# Designing a minibinder for an Escherichia coli site-specific integrase

The target is a site-specific integrase from Escherichia coli, possibly a single domain of it.

Target sequence: MCAPNTIDTYARGVNDWLAFCHSVALTAAVAGRDTVALYVRSLHTGRQLAAATIRHRLTVVRLYNDWLCEEGIRERNPVRRGVWKTEGKEKLV

Starting minibinder: SSRAERTYREYVGFLDYEASRVEDEGDRATLKRRVRELRALVERLDYGDEAARRAFEQAKAAVYRDIAERLGGKFADPKAIEYLASQ

This is the structural model for those sequences.
């Protein structure tokens, strides 16, 4: 098993994303790129989380959606592997 | 306190919050009691004792799994977390 900090951090991150999806009446299986963009904005503007924390949360969301794809639950990962060119965490929309 | 202790304390707080979301009053009360037991262990755990830490990790994982069963799709499947940790 991985170190406790890594597993704990992943669990917290995925569960935060699931709570957000439910708050906008979606399941993670159908949440699209627009939902990911709203989530990131909520972390930045609404909760004012540090940039490093937001990057970690987005990585966690991406990996979770990779798992959904591997399990056949959805066809496509909504989180793009884009290049961050400026200060914004919302560049994925 | 040590970095490990702070991390465990924060994680137990996370489990307490998630257990509070369980709608069935009896199940919620049981899970909250188990979380309180984990919290007490964090405060007295011998962090230099690998067997004690492993036993705590197992107890923590069991509580996580039981919350996941009660919350369903509102709480991450342990298999997803294992997948993320393997990447």
């Amino acid at each position: 098993m991985c170190a406790p900090n890594t597993i704990d951090t992943y669990a917290r991150g995925v569960n935060d994303w699931l709570a957000f999806c439910h708050s906008v009446a979606l399941t993670a299986a159908v949440a699209g790129r627009d939902t990911v963009a709203l989530y990131v904005r909520s972390l930045h503007t609404g909760r004012q989380l540090a940039a490093a924390t937001i990057r970690h949360r987005l990585t966690v969301v991406r990996l979770y959606n990779d798992w959904l794809c591997e399990e056949g639950i959805r066809e496509r990962n909504p989180v793009r592997r884009g290049v961050w060119k400026t200060e914004g965490k919302e560049k994925l929309v | 306190s040590s970095r490990a202790e702070r991390t465990y304390r924060e994680y137990v707080g996370f489990l307490d919050y998630e257990a509070s979301r369980v709608e069935d009053e009896g199940d919620r009360a049981t899970l909250k009691r188990r979380v309180r037991e984990l919290r007490a262990l964090v405060e007295r755990l011998d962090y230099g004792d690998e067997a004690a830490r492993r036993a705590f990790e197992q107890a923590k994982a069991a509580v996580y799994r039981d919350i996941a069963e009660r919350l369903g799709g509102k709480f991450a499947d342990p298999k997803a977390i294992e997948y993320l940790a393997s990447q």

All structures and binding outcomes here are computed predictions rather than measurements.

## Round 1: K79E

Predicted binding worsens sharply with K79E. The binder's K79, in helix 4, only grazes the target's W67, and with glutamate there the complex cannot be modelled reliably. Losing so light a contact hardly explains the result. Charge may matter more, since W67 shares a helix with the target's acidic D66, E70 and E71, which could repel a new carboxylate. The starting sequence remains the working design.

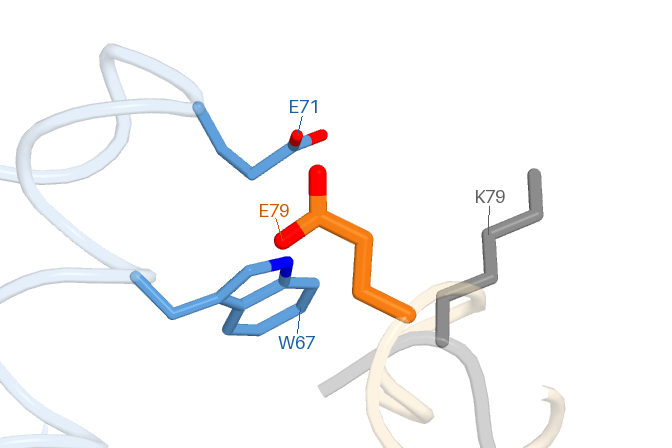
K79E near target W67 and E71, with the variant laid onto the earlier pose, the old side chain in gray, the new one in orange and target residues in blue. The close-ups each come from a single predicted structure, whose polar contacts are dashed; the description keeps to bonds found in a majority of the models.

## Round 2: Y17K and F75V

Modelling Y17K with F75V suggests poorer binding to the target. The binder's Y17, in helix 1, has no consistent partner, while its F75, in the loop before helix 4, rests against the target's N15. The variant gives no dependable placement, so its contacts cannot be read. Two aromatic rings go at once, and neither replacement can be singled out as the cause. Neither is kept.

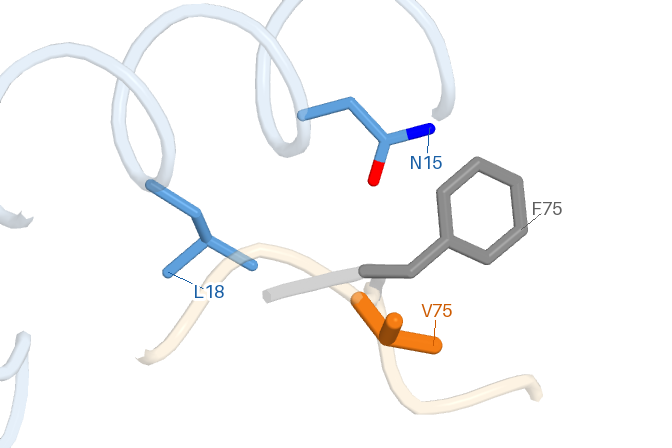
F75V, shown with target N15 and L18.

## Round 3: F14D

The computed outcome of F14D for engagement of the target is essentially no change. In helix 1, the binder's F14 lies against the target's A11, R12 and N15, whereas aspartate forms a salt bridge with R12. A charge pair plausibly makes up for the lost ring contact on this fairly polar surface. With no advantage to the exchange, F14 stays.

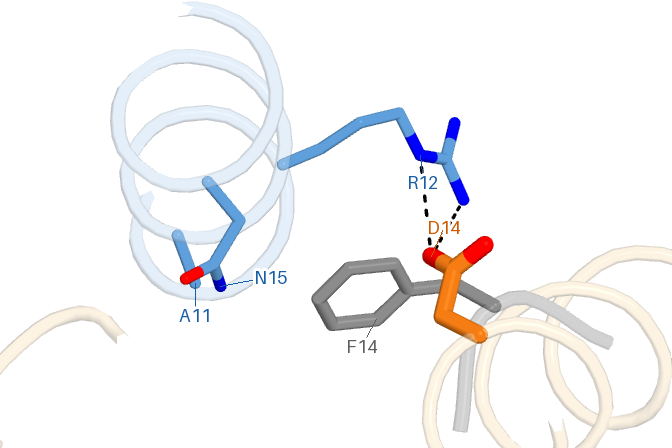
F14D beside target A11, R12 and N15.

## Round 4: F14I

F14I has a predicted cost for complex formation. The binder settles differently, and its residue 14 leaves the target's A11, R12 and N15 for A29 and I73. These nonpolar partners suit isoleucine in principle, but its short, branched side chain may neither cover as much surface as a ring nor compensate with a charge pair as aspartate can. The replacement is dropped.

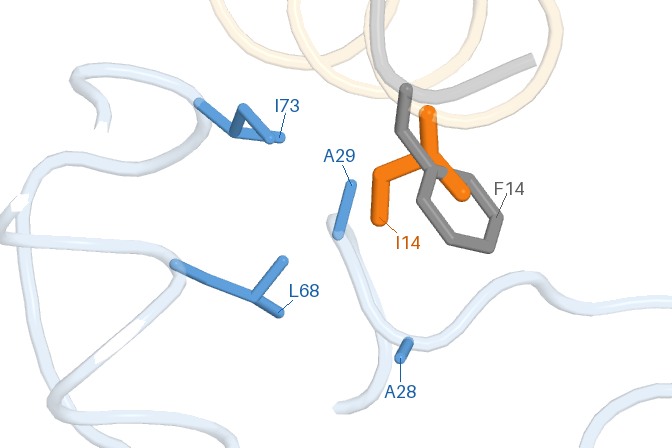
F14I with target A28, A29, L68 and I73, the old binder laid onto the new pose.

## Round 5: E18Q

Against the working design, E18Q is predicted to make a poorer binder. The binder's E18, in helix 1, just reaches the target's N15, and glutamine keeps no regular contact with the target. The replacement preserves size while removing a negative charge, but such a marginal contact does not explain the loss. E18 is retained.

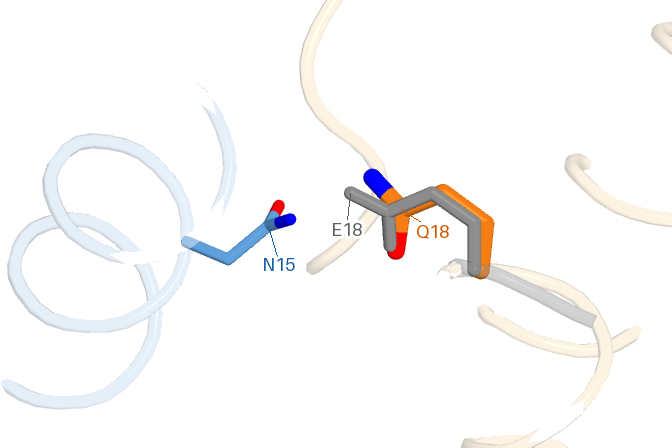
E18Q near target N15, the old binder laid onto the new pose.

## Round 6: A80Q

Binding is expected to worsen greatly with A80Q. The binder's A80, in helix 4, sets its methyl group against the target's Y64 and W67, and the glutamine variant yields no trustworthy complex. The likely reason is that a longer, polar side chain fits badly where the helix comes so close to these aromatic rings. Alanine stays.

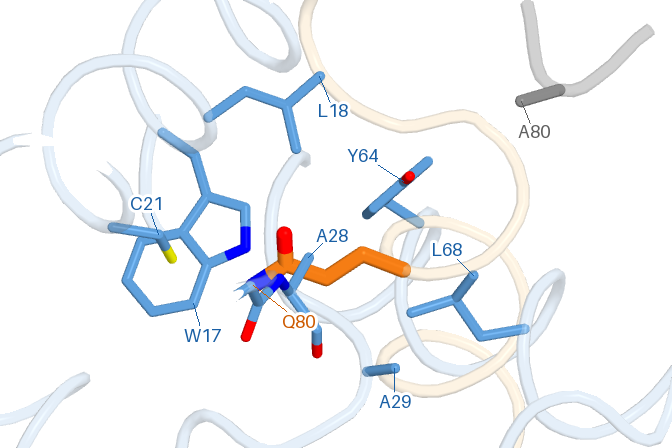
A80Q among target residues including L18, T27, Y64 and L68, the variant laid onto the earlier pose.

## Round 7: K74F and F75V

Modelling K74F with F75V suggests much better binding to the target. In the loop before helix 4, the binder's K74 only brushes the target's N15, L18 and H22, whereas phenylalanine sits firmly against L18 and H22. The binder's V75 keeps the contact with N15 that F75 makes. A ring is a natural partner for leucine and the face of a histidine, so F74 is a plausible source of the gain, though neither replacement is tested alone.

The rest of the modelled interface also differs. The binder's Y11 and F14, previously around the target's A11 and R12, now lie on the target loop around T27. The binder's Y17 reaches the target's W67 and I73, and its Y64 moves from the target's A11 and N15 to H22 and T27. This variant becomes the working design.

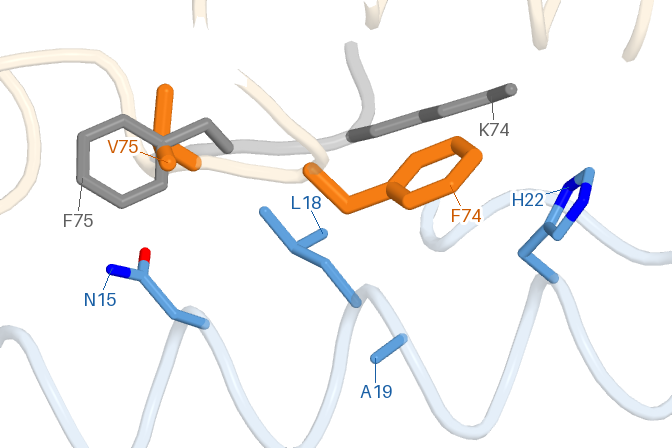
K74F and F75V with target N15, L18, A19 and H22.

## Round 8: Y17K

The predicted outcome of Y17K, now made alone, is a large loss of engagement. The binder's Y17 lies against the target's W67 and I73. Lysine instead forms a salt bridge with the target's D8, close to the like-charged R12, and the binder is repositioned. Its Y11 and F14 leave the loop around the target's T27, while E10, F14 and K79 pick up the target's I7, A11 and W67, respectively. These new contacts apparently do not replace what the tyrosine supports, and Y17 stays.

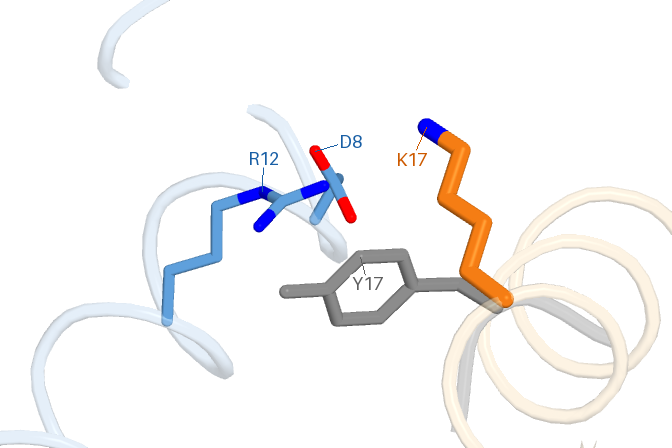
Y17K with target D8 and R12, the old binder laid onto the new pose.

## Round 9: Y11R

Y11R brings a steep predicted loss in complex formation. The binder's Y11, in helix 1, covers the target's L26, T27 and V30, but arginine reaches only V30. Elsewhere, the binder's E10 comes near the target's E75, another negative charge, and the binder's V75 loses the target's N15. A flexible, charged side chain seems a poor substitute for a ring on this largely nonpolar loop. The working design is unchanged.

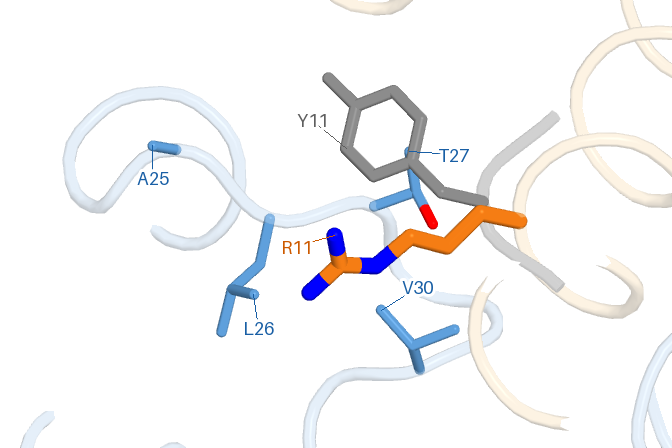
Y11R beside target A25, L26, T27 and V30.

## Round 10: D77E and A85G

Compared with the working design, D77E with A85G is predicted to give a far poorer binder. At the binder's loop position 77, glutamate touches the target's W67 just as aspartate does. In helix 4, A85 rests on the target's Y10, which glycine scarcely reaches. The binder's Y17, V75 and I81 also lose the target's W67, N15 and Y10, respectively. Glycine removes a methyl group and tends to destabilize helices, but the longer acid could contribute too. Both replacements are discarded.

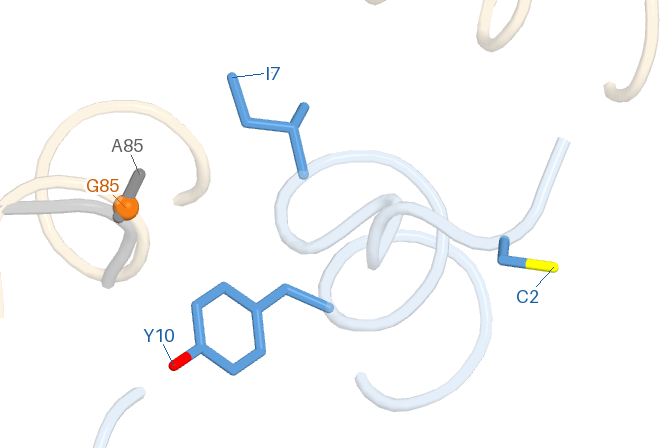
A85G with target C2, I7 and Y10.

## Round 11: Y64M

Predicted binding falls heavily with Y64M. The binder's Y64, in helix 3, spans the target's H22 and T27, while methionine retains only H22. The binder's Y11 gains a hydrogen bond to the backbone of the target's A25 and F14 gains contact with A28, but F74 and V75 come away from the target's L18 and N15. The broad, rigid ring may help seat the binder's loop in a way that a flexible side chain cannot. Tyrosine stays.

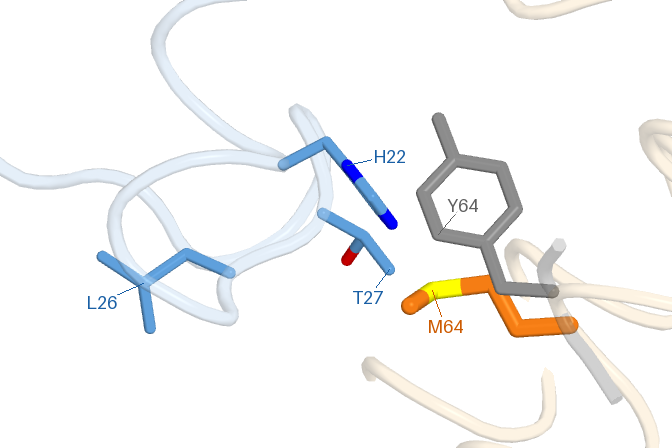
Y64M beside target H22, L26 and T27.

## Round 12: T7S

Modelling T7S suggests better binding to the target. The binder's T7, in helix 1, presses against the target's V30, and serine, a methyl group smaller, makes only faint contact there. Less contact does not by itself explain a gain, although removing the branch may let the helix sit more comfortably. T7S joins K74F and F75V in the working design.

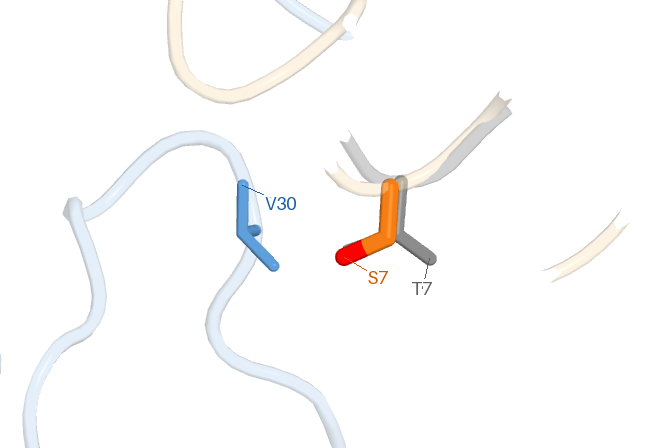
T7S next to target V30.

## Round 13: E10P and Y17F

The computed outcome of E10P with Y17F is a large loss of engagement. Both sit in helix 1. The binder's residue 10 goes from skimming the target's A29 and V30 to lying against I7, and residue 17 moves from the target's W67 and I73 to R12. The binder's Y11 loses the target's L26, its Y64 loses H22, and its K60 loses a hydrogen bond to the backbone of A25. Proline may disrupt the helix, but the missing tyrosine hydroxyl cannot be excluded as a cause. Neither replacement is carried forward.

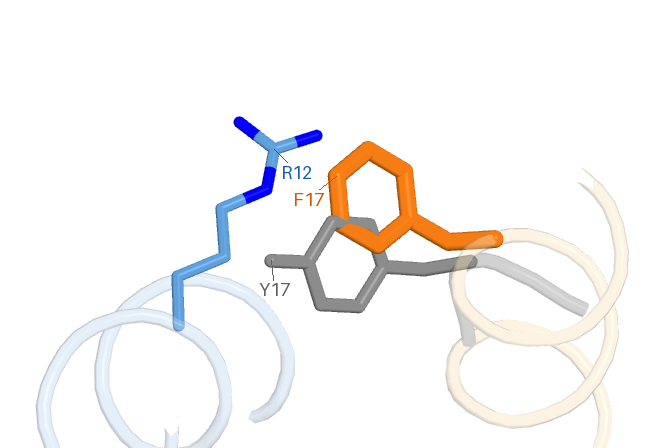
Y17F with target R12, the old binder laid onto the new pose.

## Round 14: F14L and A80L

F14L with A80L carries a severe predicted cost for complex formation. In the working design, the binder's F14 nestles against the target's T27, A28, A29 and I73, and its A80 against the target's Y64 and W67. The variant cannot be placed with any certainty. Leucine may fill the first site poorly and crowd the second, as glutamine may have done, but this pair does not separate the effects. Both are dropped.

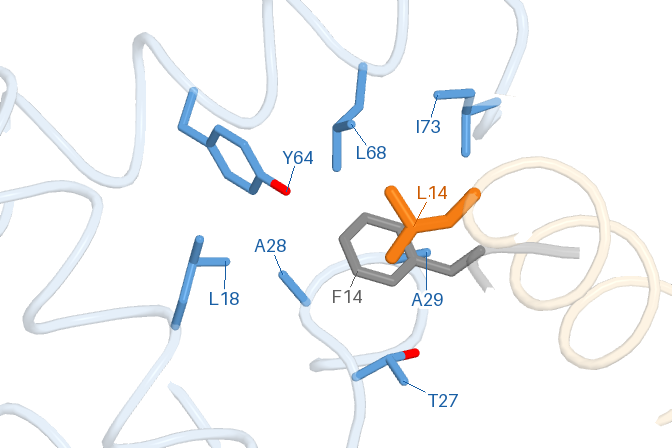
F14L among target residues including T27, A28, A29 and I73.

## Round 15: Y11K

Against the working design, Y11K is predicted to make a much weaker binder. The binder's Y11 rests on the target's L26 and T27, whereas lysine touches V30 instead, and the binder's F14 loses the target's I73. This echoes Y11R and supports the inference that this loop suits a ring better than a long, positively charged side chain. Y11 is retained.

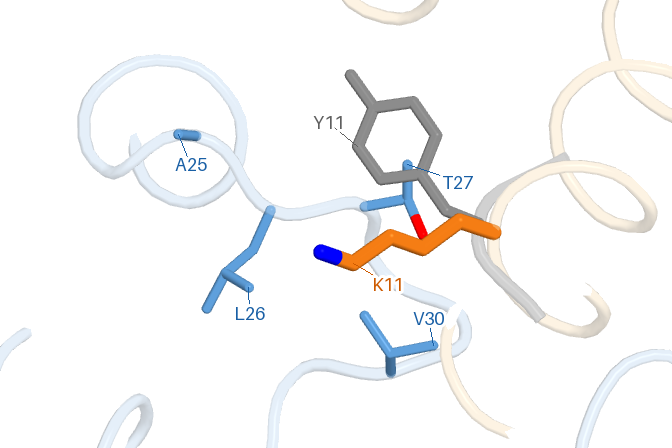
Y11K beside target A25, L26, T27 and V30.

## Round 16: F14L

Binding is expected to worsen greatly with F14L alone. The binder's residue 14 leaves the target's T27, A28, A29 and I73 and only grazes D8 and A11. The binder's Y11 and F74 lose the target's L26 and L18, and K60 loses its hydrogen bond to A25. Hydrophobicity alone seems insufficient, so the ring's size and shape probably matter. This replacement could account for the loss in round 14, leaving the effect of A80L unresolved. F14 stays.

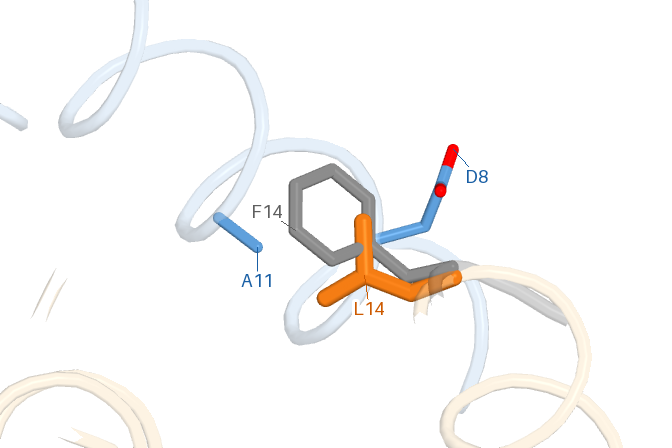
F14L with target D8 and A11, the old binder laid onto the new pose.

## The resulting design

The best design is that of round 12, carrying T7S, K74F and F75V. It is predicted to bind far better than the starting design, and its interface is modelled with confidence.

Final sequence: SSRAERSYREYVGFLDYEASRVEDEGDRATLKRRVRELRALVERLDYGDEAARRAFEQAKAAVYRDIAERLGGFVADPKAIEYLASQ

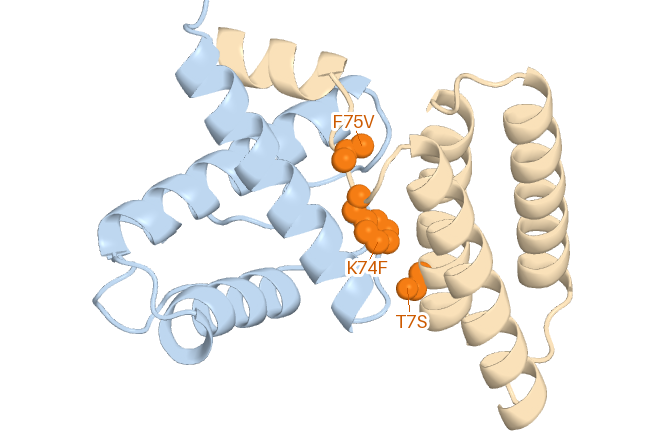
The whole final complex, with the target in pale blue, the binder in pale orange and side chains that differ from the start as orange spheres.

## What this target wants from a binder

The predictions favor aromatic rings over the target's surface around L18, H22, the loop from L26 to A29, and I73. From the binder, Y11 covers L26 and T27, F14 fits between T27 to A29 and I73, Y17 meets W67 and I73, and Y64 spans H22 and T27. The binder's F74 lies on the target's L18, A19 and H22, and is favored together with V75, which touches N15. The binder's K60 and the backbone of its A76 add hydrogen bonds to the target's A25 backbone and N15, respectively.

Helix 4 supplies the other main contact surface. The binder's small A80 sits against the target's Y64 and W67, with A85 against Y10. Its I81, Y83 and L84 cover the target's helices around Y10, V14, L63 and W67, although these three are never varied. At the binder's position 7, serine is favored over threonine.

On the binder, the predictions argue against a positive charge at 11 or 17, leucine or isoleucine at 14, methionine at 64, glutamine at 18 or 80, and glutamate at 79. Aspartate at 14 is tolerated in the starting arrangement and untested in the final one. Proline at 10, leucine at 80 and glycine at 85 appear only in unfavorable pairs, so they call for caution without being individually ruled out.